The surface this binder covers on the CRISPR-associated endoribonuclease Cas2 from Alicyclobacillaceae is built around a helix rich in arginine and glutamine, with a strand and some loop segments alongside. The binder is a 79-residue minibinder with three helices. Every structure and outcome described here comes from computational prediction, not measurement, and the real proteins may behave differently.

Target sequence: MFILVAYDICTDTKSGQKRLRRVAQACQRVGQRVQKSVFECTLDEVRYAGLVRTLSLIMDKSEDNIRIYCLGEQRPRNILQLGRSPAVNFEDPLIF

Starting binder sequence: SKKKRRLLKMMVKLHDAYLKGLKPDDYLGDEFIKMLNFLKDEMGFDEDEVDSFADALESDDPAEYEAGMDRLAERVAAA

Predicted complex (target, then binder):
Amino acid sequence: MFILVAYDICTDTKSGQKRLRRVAQACQRVGQRVQKSVFECTLDEVRYAGLVRTLSLIMDKSEDNIRIYCLGEQRPRNILQLGRSPAVNFEDPLIF
Amino acid sequence: SKKKRRLLKMMVKLHDAYLKGLKPDDYLGDEFIKMLNFLKDEMGFDEDEVDSFADALESDDPAEYEAGMDRLAERVAAA
Repeated sequence: MFILVAYDICTDTKSGQKRLRRVAQACQRVGQRVQKSVFECTLDEVRYAGLVRTLSLIMDKSEDNIRIYCLGEQRPRNILQLGRSPAVNFEDPLIF
Repeated sequence: SKKKRRLLKMMVKLHDAYLKGLKPDDYLGDEFIKMLNFLKDEMGFDEDEVDSFADALESDDPAEYEAGMDRLAERVAAA
């Protein structure tokens, strides 16, 4: 299945900054970052359930929001990307 | 080993970005997150170890960053 994960983590505190990092780590394991707080993931139903459980445990439900868009079985062929390539392009010279 | 060599390359890239004044929370933060997951998934570090290194490497204090990078290098050499 192909999903889009978009998150808005409250970073007013050190705890929130750590939650932001941990959400990114969980999404990166199963997907690719396409914007600062947006991941595209291709995964099976078992890994999807695991991701939802992990994100639910990390987030603060009173301060944070996570939206998951289930977009079918495969990455759509009709995604238009404009501008600078996202950070996930490992074939570029990886100079920070 | 191959894993150590790949990890050392990631660490060099992170350190070079740090010296240029770049922070992990932008475009380059993706490489930082990939390195943290590599420590856990490929090098077998536990989550608390990875969090400790991450806290140090995200610090605005140069002394804390440098100490964290030194500790990570020593830990990698021992793995």

In the starting model, the binder's second helix lies against target Arg21, Ala24, Gln25, Gln28 and Arg29, and its third helix turns acidic side chains toward target Lys18, Arg21 and Arg22. Each step modifies the template, meaning the best design so far, and is judged against it. All changes are in the binder.

We begin with p.Asp55Gly in the third helix, where the aspartate forms salt bridges with target Lys18 and Arg21. The change is predicted to be harmful, and the starting design remains the template. Gly55 only grazes target Arg21. The lost charge pairing is the likely cost, and glycine's flexibility may also loosen the helix.

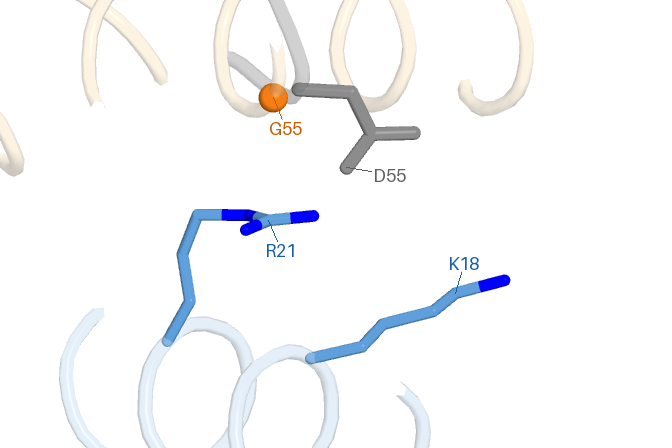
The p.Asp55Gly change beside target Lys18 and Arg21, with the old side chain in gray, the new residue in orange and target residues in blue. In every panel, a dashed line is a polar contact in that particular model; the discussion ignores those that don't recur across predictions.

Next is p.Leu28Val, in the loop leading into the second helix, where the leucine has no consistent contact with the target. Predicted binding is essentially unchanged, so the template stays. The valine finds no partner either, which suggests that the interface has little way to distinguish these hydrophobic side chains.

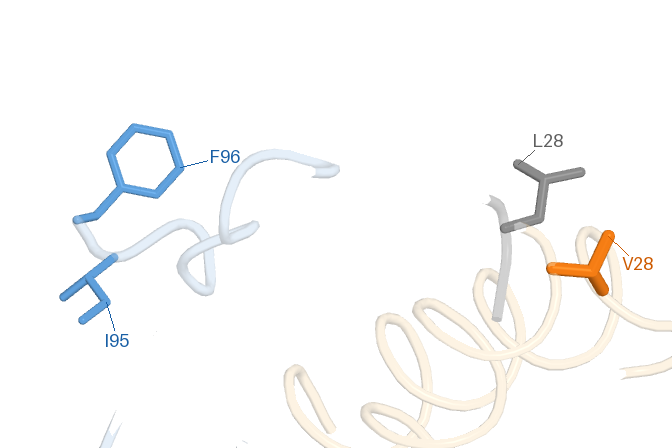
The p.Leu28Val change, shown with target Ile95 and Phe96.

The third step combines p.Ile33Lys and p.Asn37Tyr in the second helix. Ile33 rests against target Arg21, Ala24, Gln25 and Gln28, while Asn37 hydrogen-bonds to target Gln25, Gln28 and Arg29, including the backbone of Gln25. The calculation strongly disfavors the pair, and it is dropped. The binder can no longer be placed reliably, so there are no new contacts to read. Lysine plausibly brings an unwelcome positive charge into a snug site near target Arg21, and tyrosine is probably too large to reproduce asparagine's close hydrogen bonds. Either or both could be responsible.

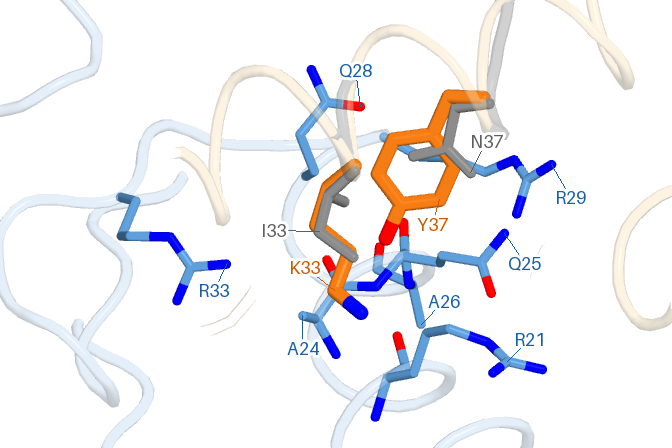
The p.Ile33Lys and p.Asn37Tyr variant laid onto the template's pose, with target residues including Arg21, Ala24, Gln25, Gln28 and Arg29.

Further along that helix comes p.Lys40Gln. The lysine sits close to target Arg29, which is also positively charged. Predicted binding is improved, and this variant becomes the template. The binder shifts on the target, and Gln40 hydrogen-bonds to target Gln25. The neutral amide probably helps both by relieving repulsion and by offering a suitable partner to a polar surface.

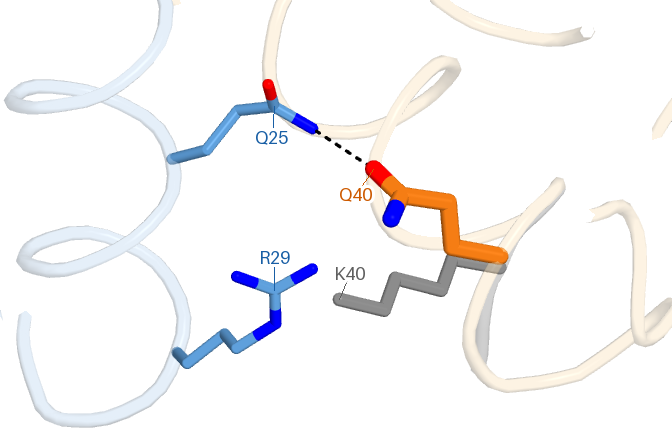
The p.Lys40Gln change with target Gln25 and Arg29.

Back in the loop, p.Tyr27Pro and p.Leu28Gly are made together. Tyr27 lies against target Arg84, Pro86 and Ala87 in the starting model, but in the current template neither it nor Leu28 holds a steady contact. The pair is predicted to be helpful, and both changes enter the template. The binder moves again, with Pro27 settling against target Val34, Gln35 and Pro86, and Gly28 brushing target Pro86 and Asn89. Proline restricts the backbone while glycine permits unusual turns, so together they may shape the loop to fit this surface. Their separate contributions are unknown.

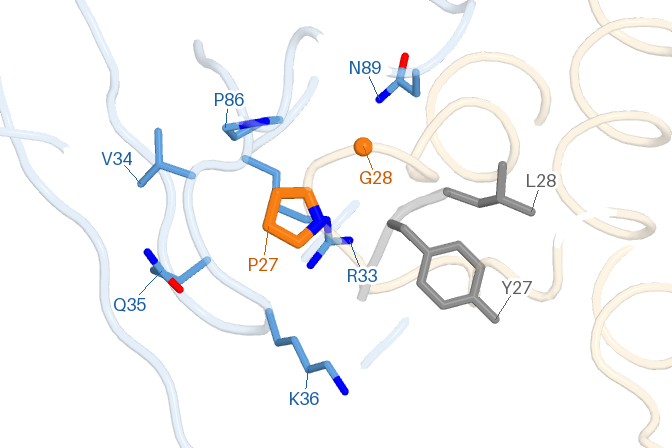
The p.Tyr27Pro and p.Leu28Gly changes, with the old binder laid onto the new pose, near target residues including Val34, Gln35, Pro86 and Asn89.

In the first helix, p.Lys20Arg replaces a lysine that just reaches target Phe90. The change is predicted to be harmless, but it brings no gain and is not kept. Arg20 has no lasting contact with the target. With the charge preserved and the old contact so marginal, there is probably little at stake.

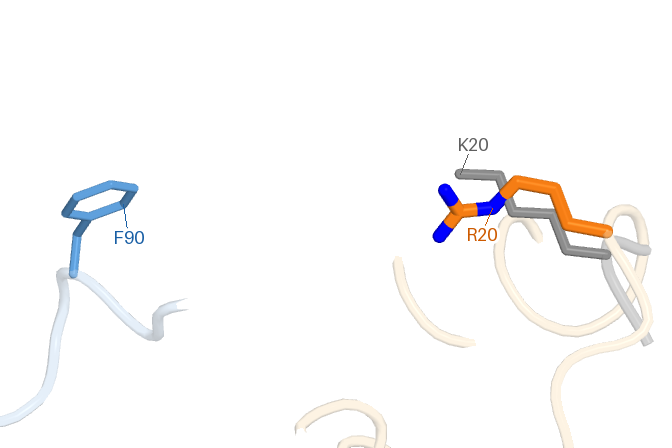
The p.Lys20Arg change with target Phe90.

The seventh step pairs p.Asp16Lys in the first helix with p.Glu47Met in the third. Asp16 has no regular partner on the target, whereas Glu47 lies along target Arg22 and forms a salt bridge with it. The calculation favors this variant, which takes over as the template. Lys16 stays out of contact, and Met47 keeps the packing against target Arg22 without the salt bridge. Methionine can suit the aliphatic stretch of an arginine, but the contacts do not really explain the gain, and neither change can be credited on its own.

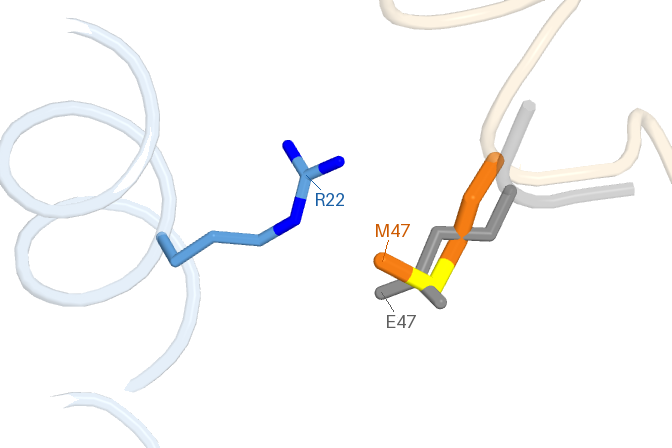
The p.Glu47Met change with target Arg22.

Then come p.Phe53Ile in the third helix and p.Asp60Lys in the loop after it. Neither original residue engages the target consistently. Predicted binding is reduced, and the template keeps both original residues. The replacements do not engage the target either, so any explanation is indirect. A smaller, beta-branched residue at 53 might disturb the binder's own packing, or the charge reversal at 60 might make the binder less complementary to a basic surface.

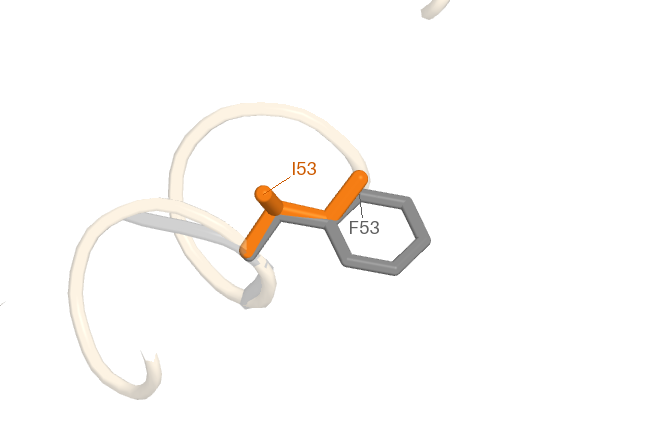
The p.Phe53Ile change, with no target residue close enough to be drawn.

The ninth step makes p.Pro24Gln and p.Leu36His. Pro24, in the loop before the second helix, lightly touches target Arg33, and Leu36, within that helix, leans on target Arg21. Together they are predicted to be very harmful and are discarded. Gln24 has no stable contact, while His36 still meets target Arg21. The binder shifts, so that its Asp30 gains a salt bridge with target Arg33 but its Pro27 comes away from target Val34 and Gln35. A polar ring in place of leucine, or a loop freed from a proline, could each cause this, and the new salt bridge apparently does not compensate.

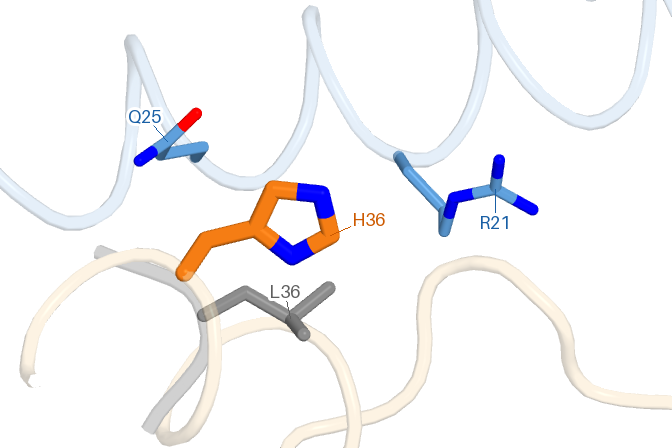
The p.Leu36His change with target Gln25 and Arg21.

Next, p.Met43Leu in the second helix accompanies p.Ser52Glu in the third, at positions with no steady hold on the target. Predicted binding is about the same, and the template is retained. Neither new side chain picks up a contact. Binder Pro27 loses its packing against target Pro86, which seems tolerable here, and the added negative charge shows no evident benefit in this pair.

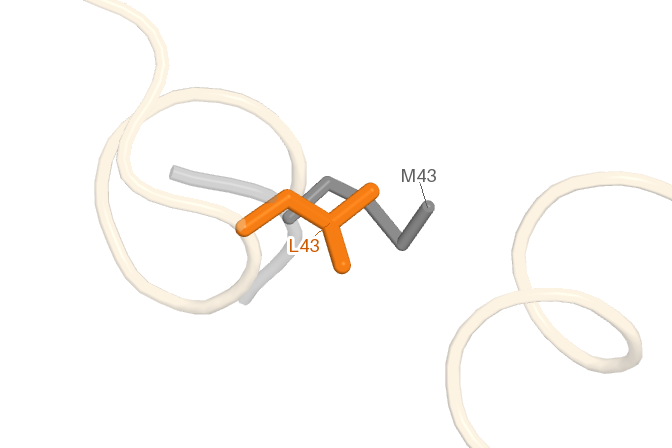
The p.Met43Leu change, with no target residue near enough to appear.

The change p.Asp46Ser falls in the loop between the second and third helices, where the aspartate has no persistent target contact. It is predicted to be harmless and is not adopted. Ser46 is likewise unengaged, so this carboxylate appears dispensable for the modelled interface.

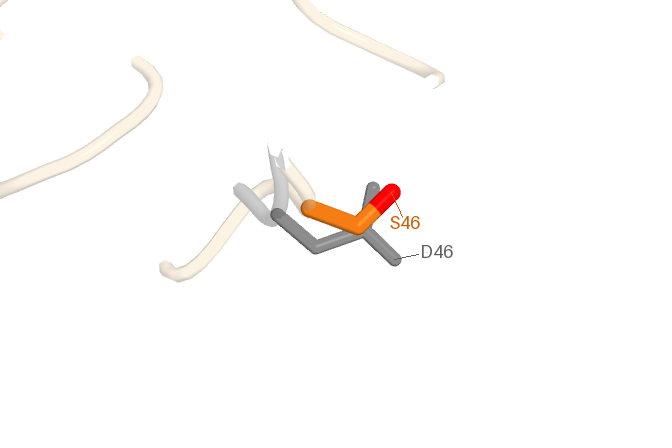
The p.Asp46Ser change, with no target residue in drawing range.

The twelfth step introduces p.Asn37Asp and p.Gln40Val. Both original amides hydrogen-bond to target Gln25 and Arg29, and Asn37 also packs against those residues and bonds to the Gln25 backbone. Predicted binding is sharply reduced, and the variant is set aside. The prediction gives no trustworthy placement of the binder. Aspartate has nearly the shape of asparagine but cannot donate a hydrogen bond to a backbone carbonyl, and valine's side chain cannot hydrogen-bond at all. Loss of this polar network is the likely cause, although position 37 has again changed alongside another residue.

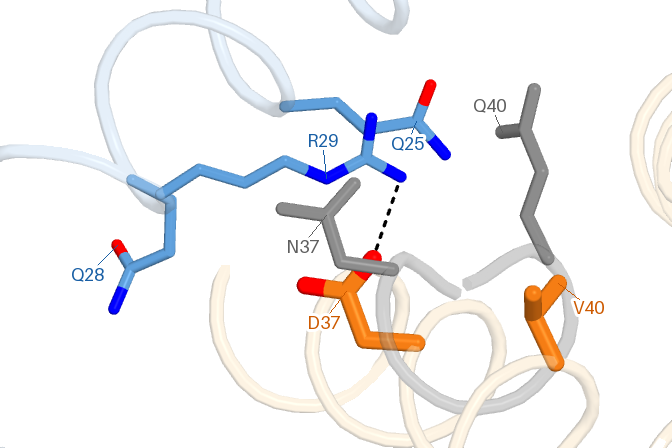
The p.Asn37Asp and p.Gln40Val changes with target Gln25, Gln28 and Arg29.

In the third helix, p.Glu58Trp replaces a glutamate that forms a salt bridge with target Arg21. The calculation disfavors it, so Glu58 stays. The tryptophan finds no settled contact, and elsewhere binder Asp25 loses its packing against target Lys36. An indole can stack on arginine, but here the change seems to give up a charge pair for nothing in return.

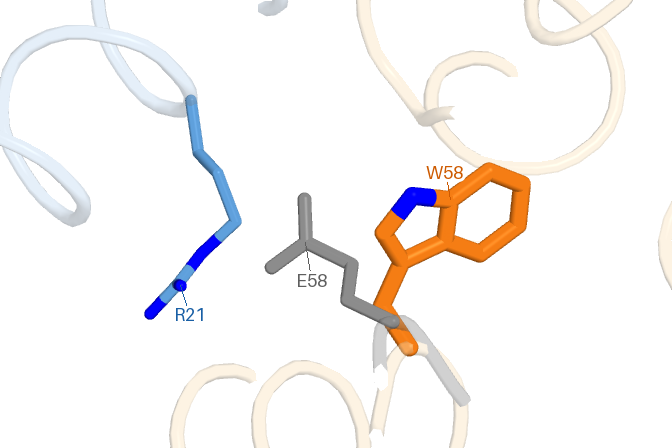
The p.Glu58Trp change with target Arg21.

Now p.Met43Leu is made by itself, replacing a methionine with no regular target contact. Predicted binding is effectively unchanged, as is the template. Leu43 also stays clear of the target. Taken with the earlier pairing, this suggests that p.Met43Leu and p.Ser52Glu are each close to neutral and are not masking opposite effects.

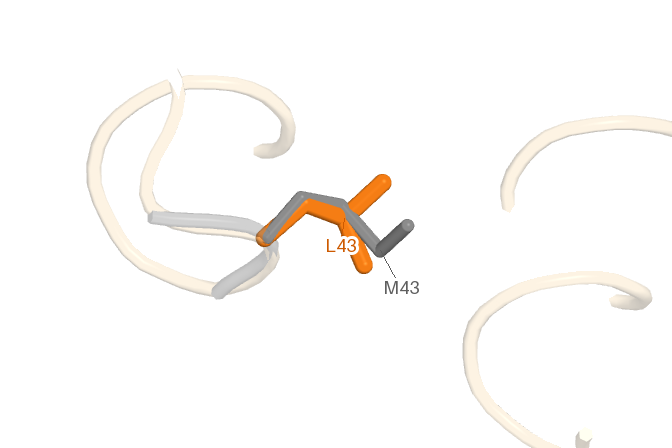
The p.Met43Leu change, with no target residue close enough to show.

The fifteenth step combines p.Asp26Ser and p.Asp51Trp. Asp26, in the loop before the second helix, pairs with the charge of target Lys36, and Asp51, in the third helix, forms salt bridges with target Arg21 and Arg22. The combination is predicted to be severely harmful and goes no further. No dependable bound arrangement emerges. Removing carboxylates from separate parts of the interface probably undoes much of the charge complementarity, and tryptophan may also crowd the arginines. The damage cannot be apportioned between the changes.

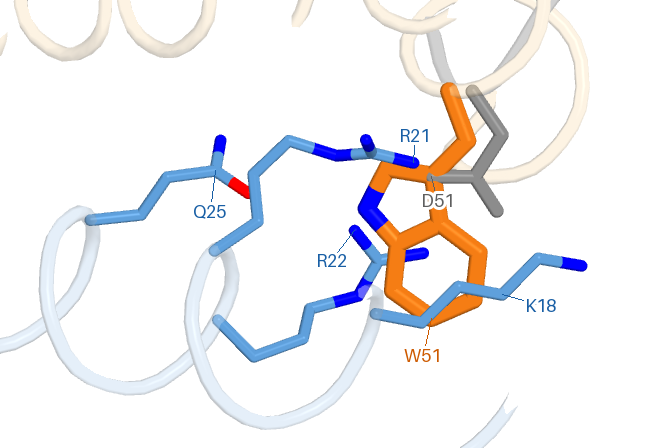
The p.Asp51Trp change, with the variant laid onto the template's pose, beside target Lys18, Arg21, Arg22 and Gln25.

Then p.Lys20Arg and p.Asp46Ser are tried together. In this template neither Lys20 nor Asp46 keeps in touch with the target. The calculation has no real preference, and the template stands. The new residues form no steady contacts, consistent with the neutral result each gives alone.

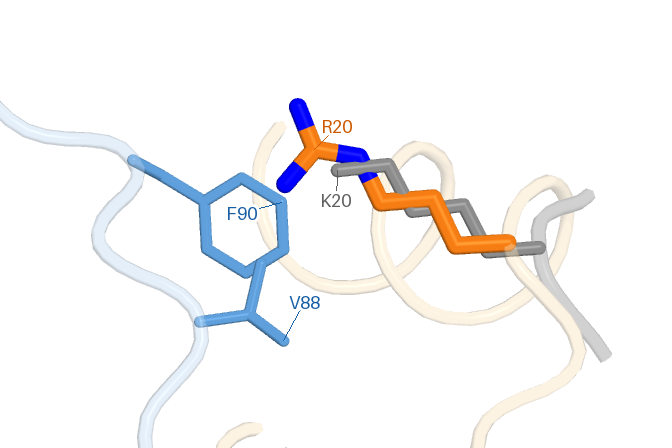
The p.Lys20Arg change with target Val88 and Phe90.

Another step pairs p.Arg6Lys with p.Lys20Arg, both at first-helix positions lacking a stable target contact. The pair is predicted to be harmless, with no advantage to carry forward. Neither replacement gains a partner, and exchanging one basic residue for another presumably leaves the helix much as it is.

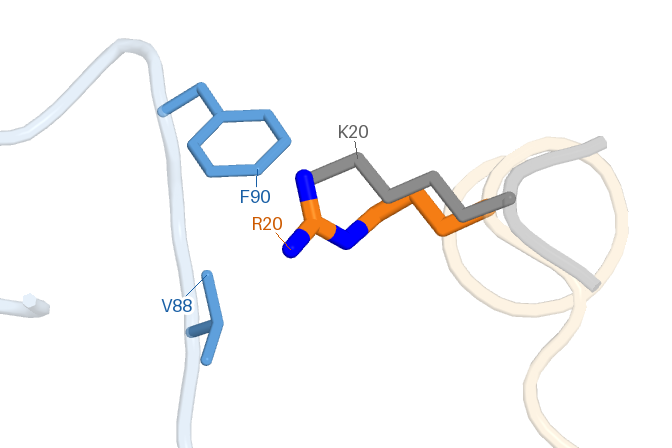
Target Val88 and Phe90 shown with the binder's p.Lys20Arg change.

Near the start of the second helix come p.Asp30His and p.Lys34Ser. Asp30 only skims target Gln32 and Arg33, and Lys34 lies against target Gln28. Predicted binding is greatly reduced, and neither change is kept. His30 hydrogen-bonds to target Gln28, including through backbone, and packs against that residue and target Val88, while Ser34 also hydrogen-bonds to target Gln28. These contacts look reasonable and do not account for the result. An aspartate near a helix's amino end often stabilizes it, and serine supports a helix less well than lysine, so the cost may lie within the binder.

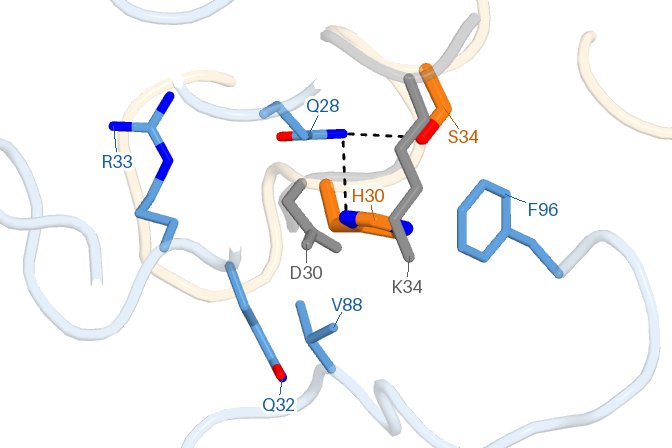
The p.Asp30His and p.Lys34Ser changes with target Gln28, Gln32, Arg33, Val88 and Phe96.

In the same helix, p.Phe38Tyr adds a hydroxyl to a ring that has no sustained contact with the target. The change is neither favored nor disfavored by the calculation, and the template keeps Phe38. Tyr38 remains unengaged. Binder Pro27 gains packing against target Arg33, and binder Leu36 against target Gln25, but these adjustments appear too minor to matter.

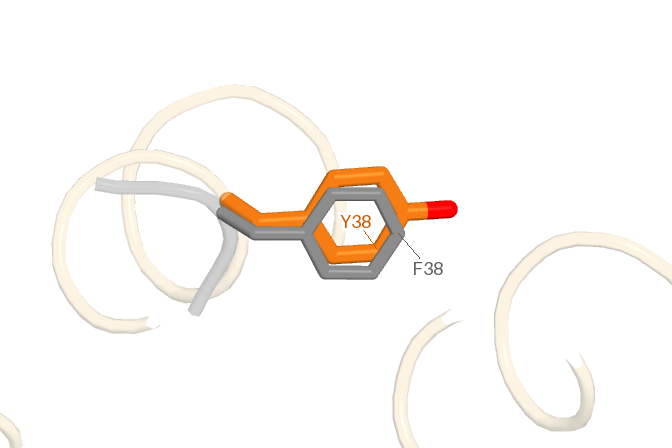
The p.Phe38Tyr change, with no target residue near enough to be drawn.

The best design overall is the template established at the seventh step, carrying p.Asp16Lys, p.Tyr27Pro, p.Leu28Gly, p.Lys40Gln and p.Glu47Met. Its predicted binding is greatly improved over the start, and its interface is modelled with confidence.

Final binder sequence: SKKKRRLLKMMVKLHKAYLKGLKPDDPGGDEFIKMLNFLQDEMGFDMDEVDSFADALESDDPAEYEAGMDRLAERVAAA

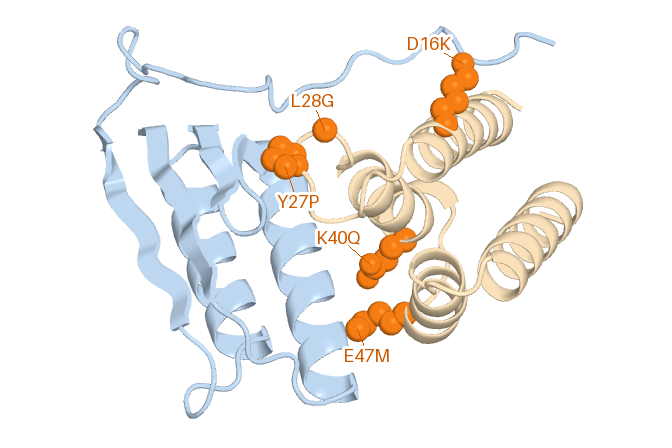
The whole final complex, with the target in pale blue, the binder in pale orange and the side chains that differ from the start as orange spheres.

Against this target, the predictions favor a binder that meets the basic residues with well-placed carboxylates. Binder Asp51, Asp55 and Glu58 gather around target Arg21, with Asp51 also reaching target Arg22, while binder Asp41 pairs with target Arg29 and binder Asp26 with target Lys36. Single changes support the acids at 55 and 58; the case for the others rests on paired changes or modelled contacts alone. Not every salt bridge is required, since the best design has methionine at 47 against target Arg22. Facing target Gln25 and Arg29, the preference is for neutral amides that can both donate and accept hydrogen bonds, as binder Asn37 and Gln40 do.

Nonpolar packing completes the modelled fit, with binder Phe32, Leu36 and Ala54 against target Arg21, and binder Ile33 against target Ala24, Gln25 and Gln28. In the binder's loop, the favored Pro27 and Gly28 pair sets the proline against target Val34, Gln35 and Pro86 and, in the final model, allows a backbone hydrogen bond from the glycine to target Pro86. The predictions argue against a positive charge beside target Arg29 and against removing the acids around target Arg21. They also suggest keeping binder Pro24, Asp30, Ile33, Lys34, Leu36 and Asn37, each of which is replaced only in strongly disfavored pairs. Conservative changes away from the interface are mostly tolerated, but they offer no predicted gain.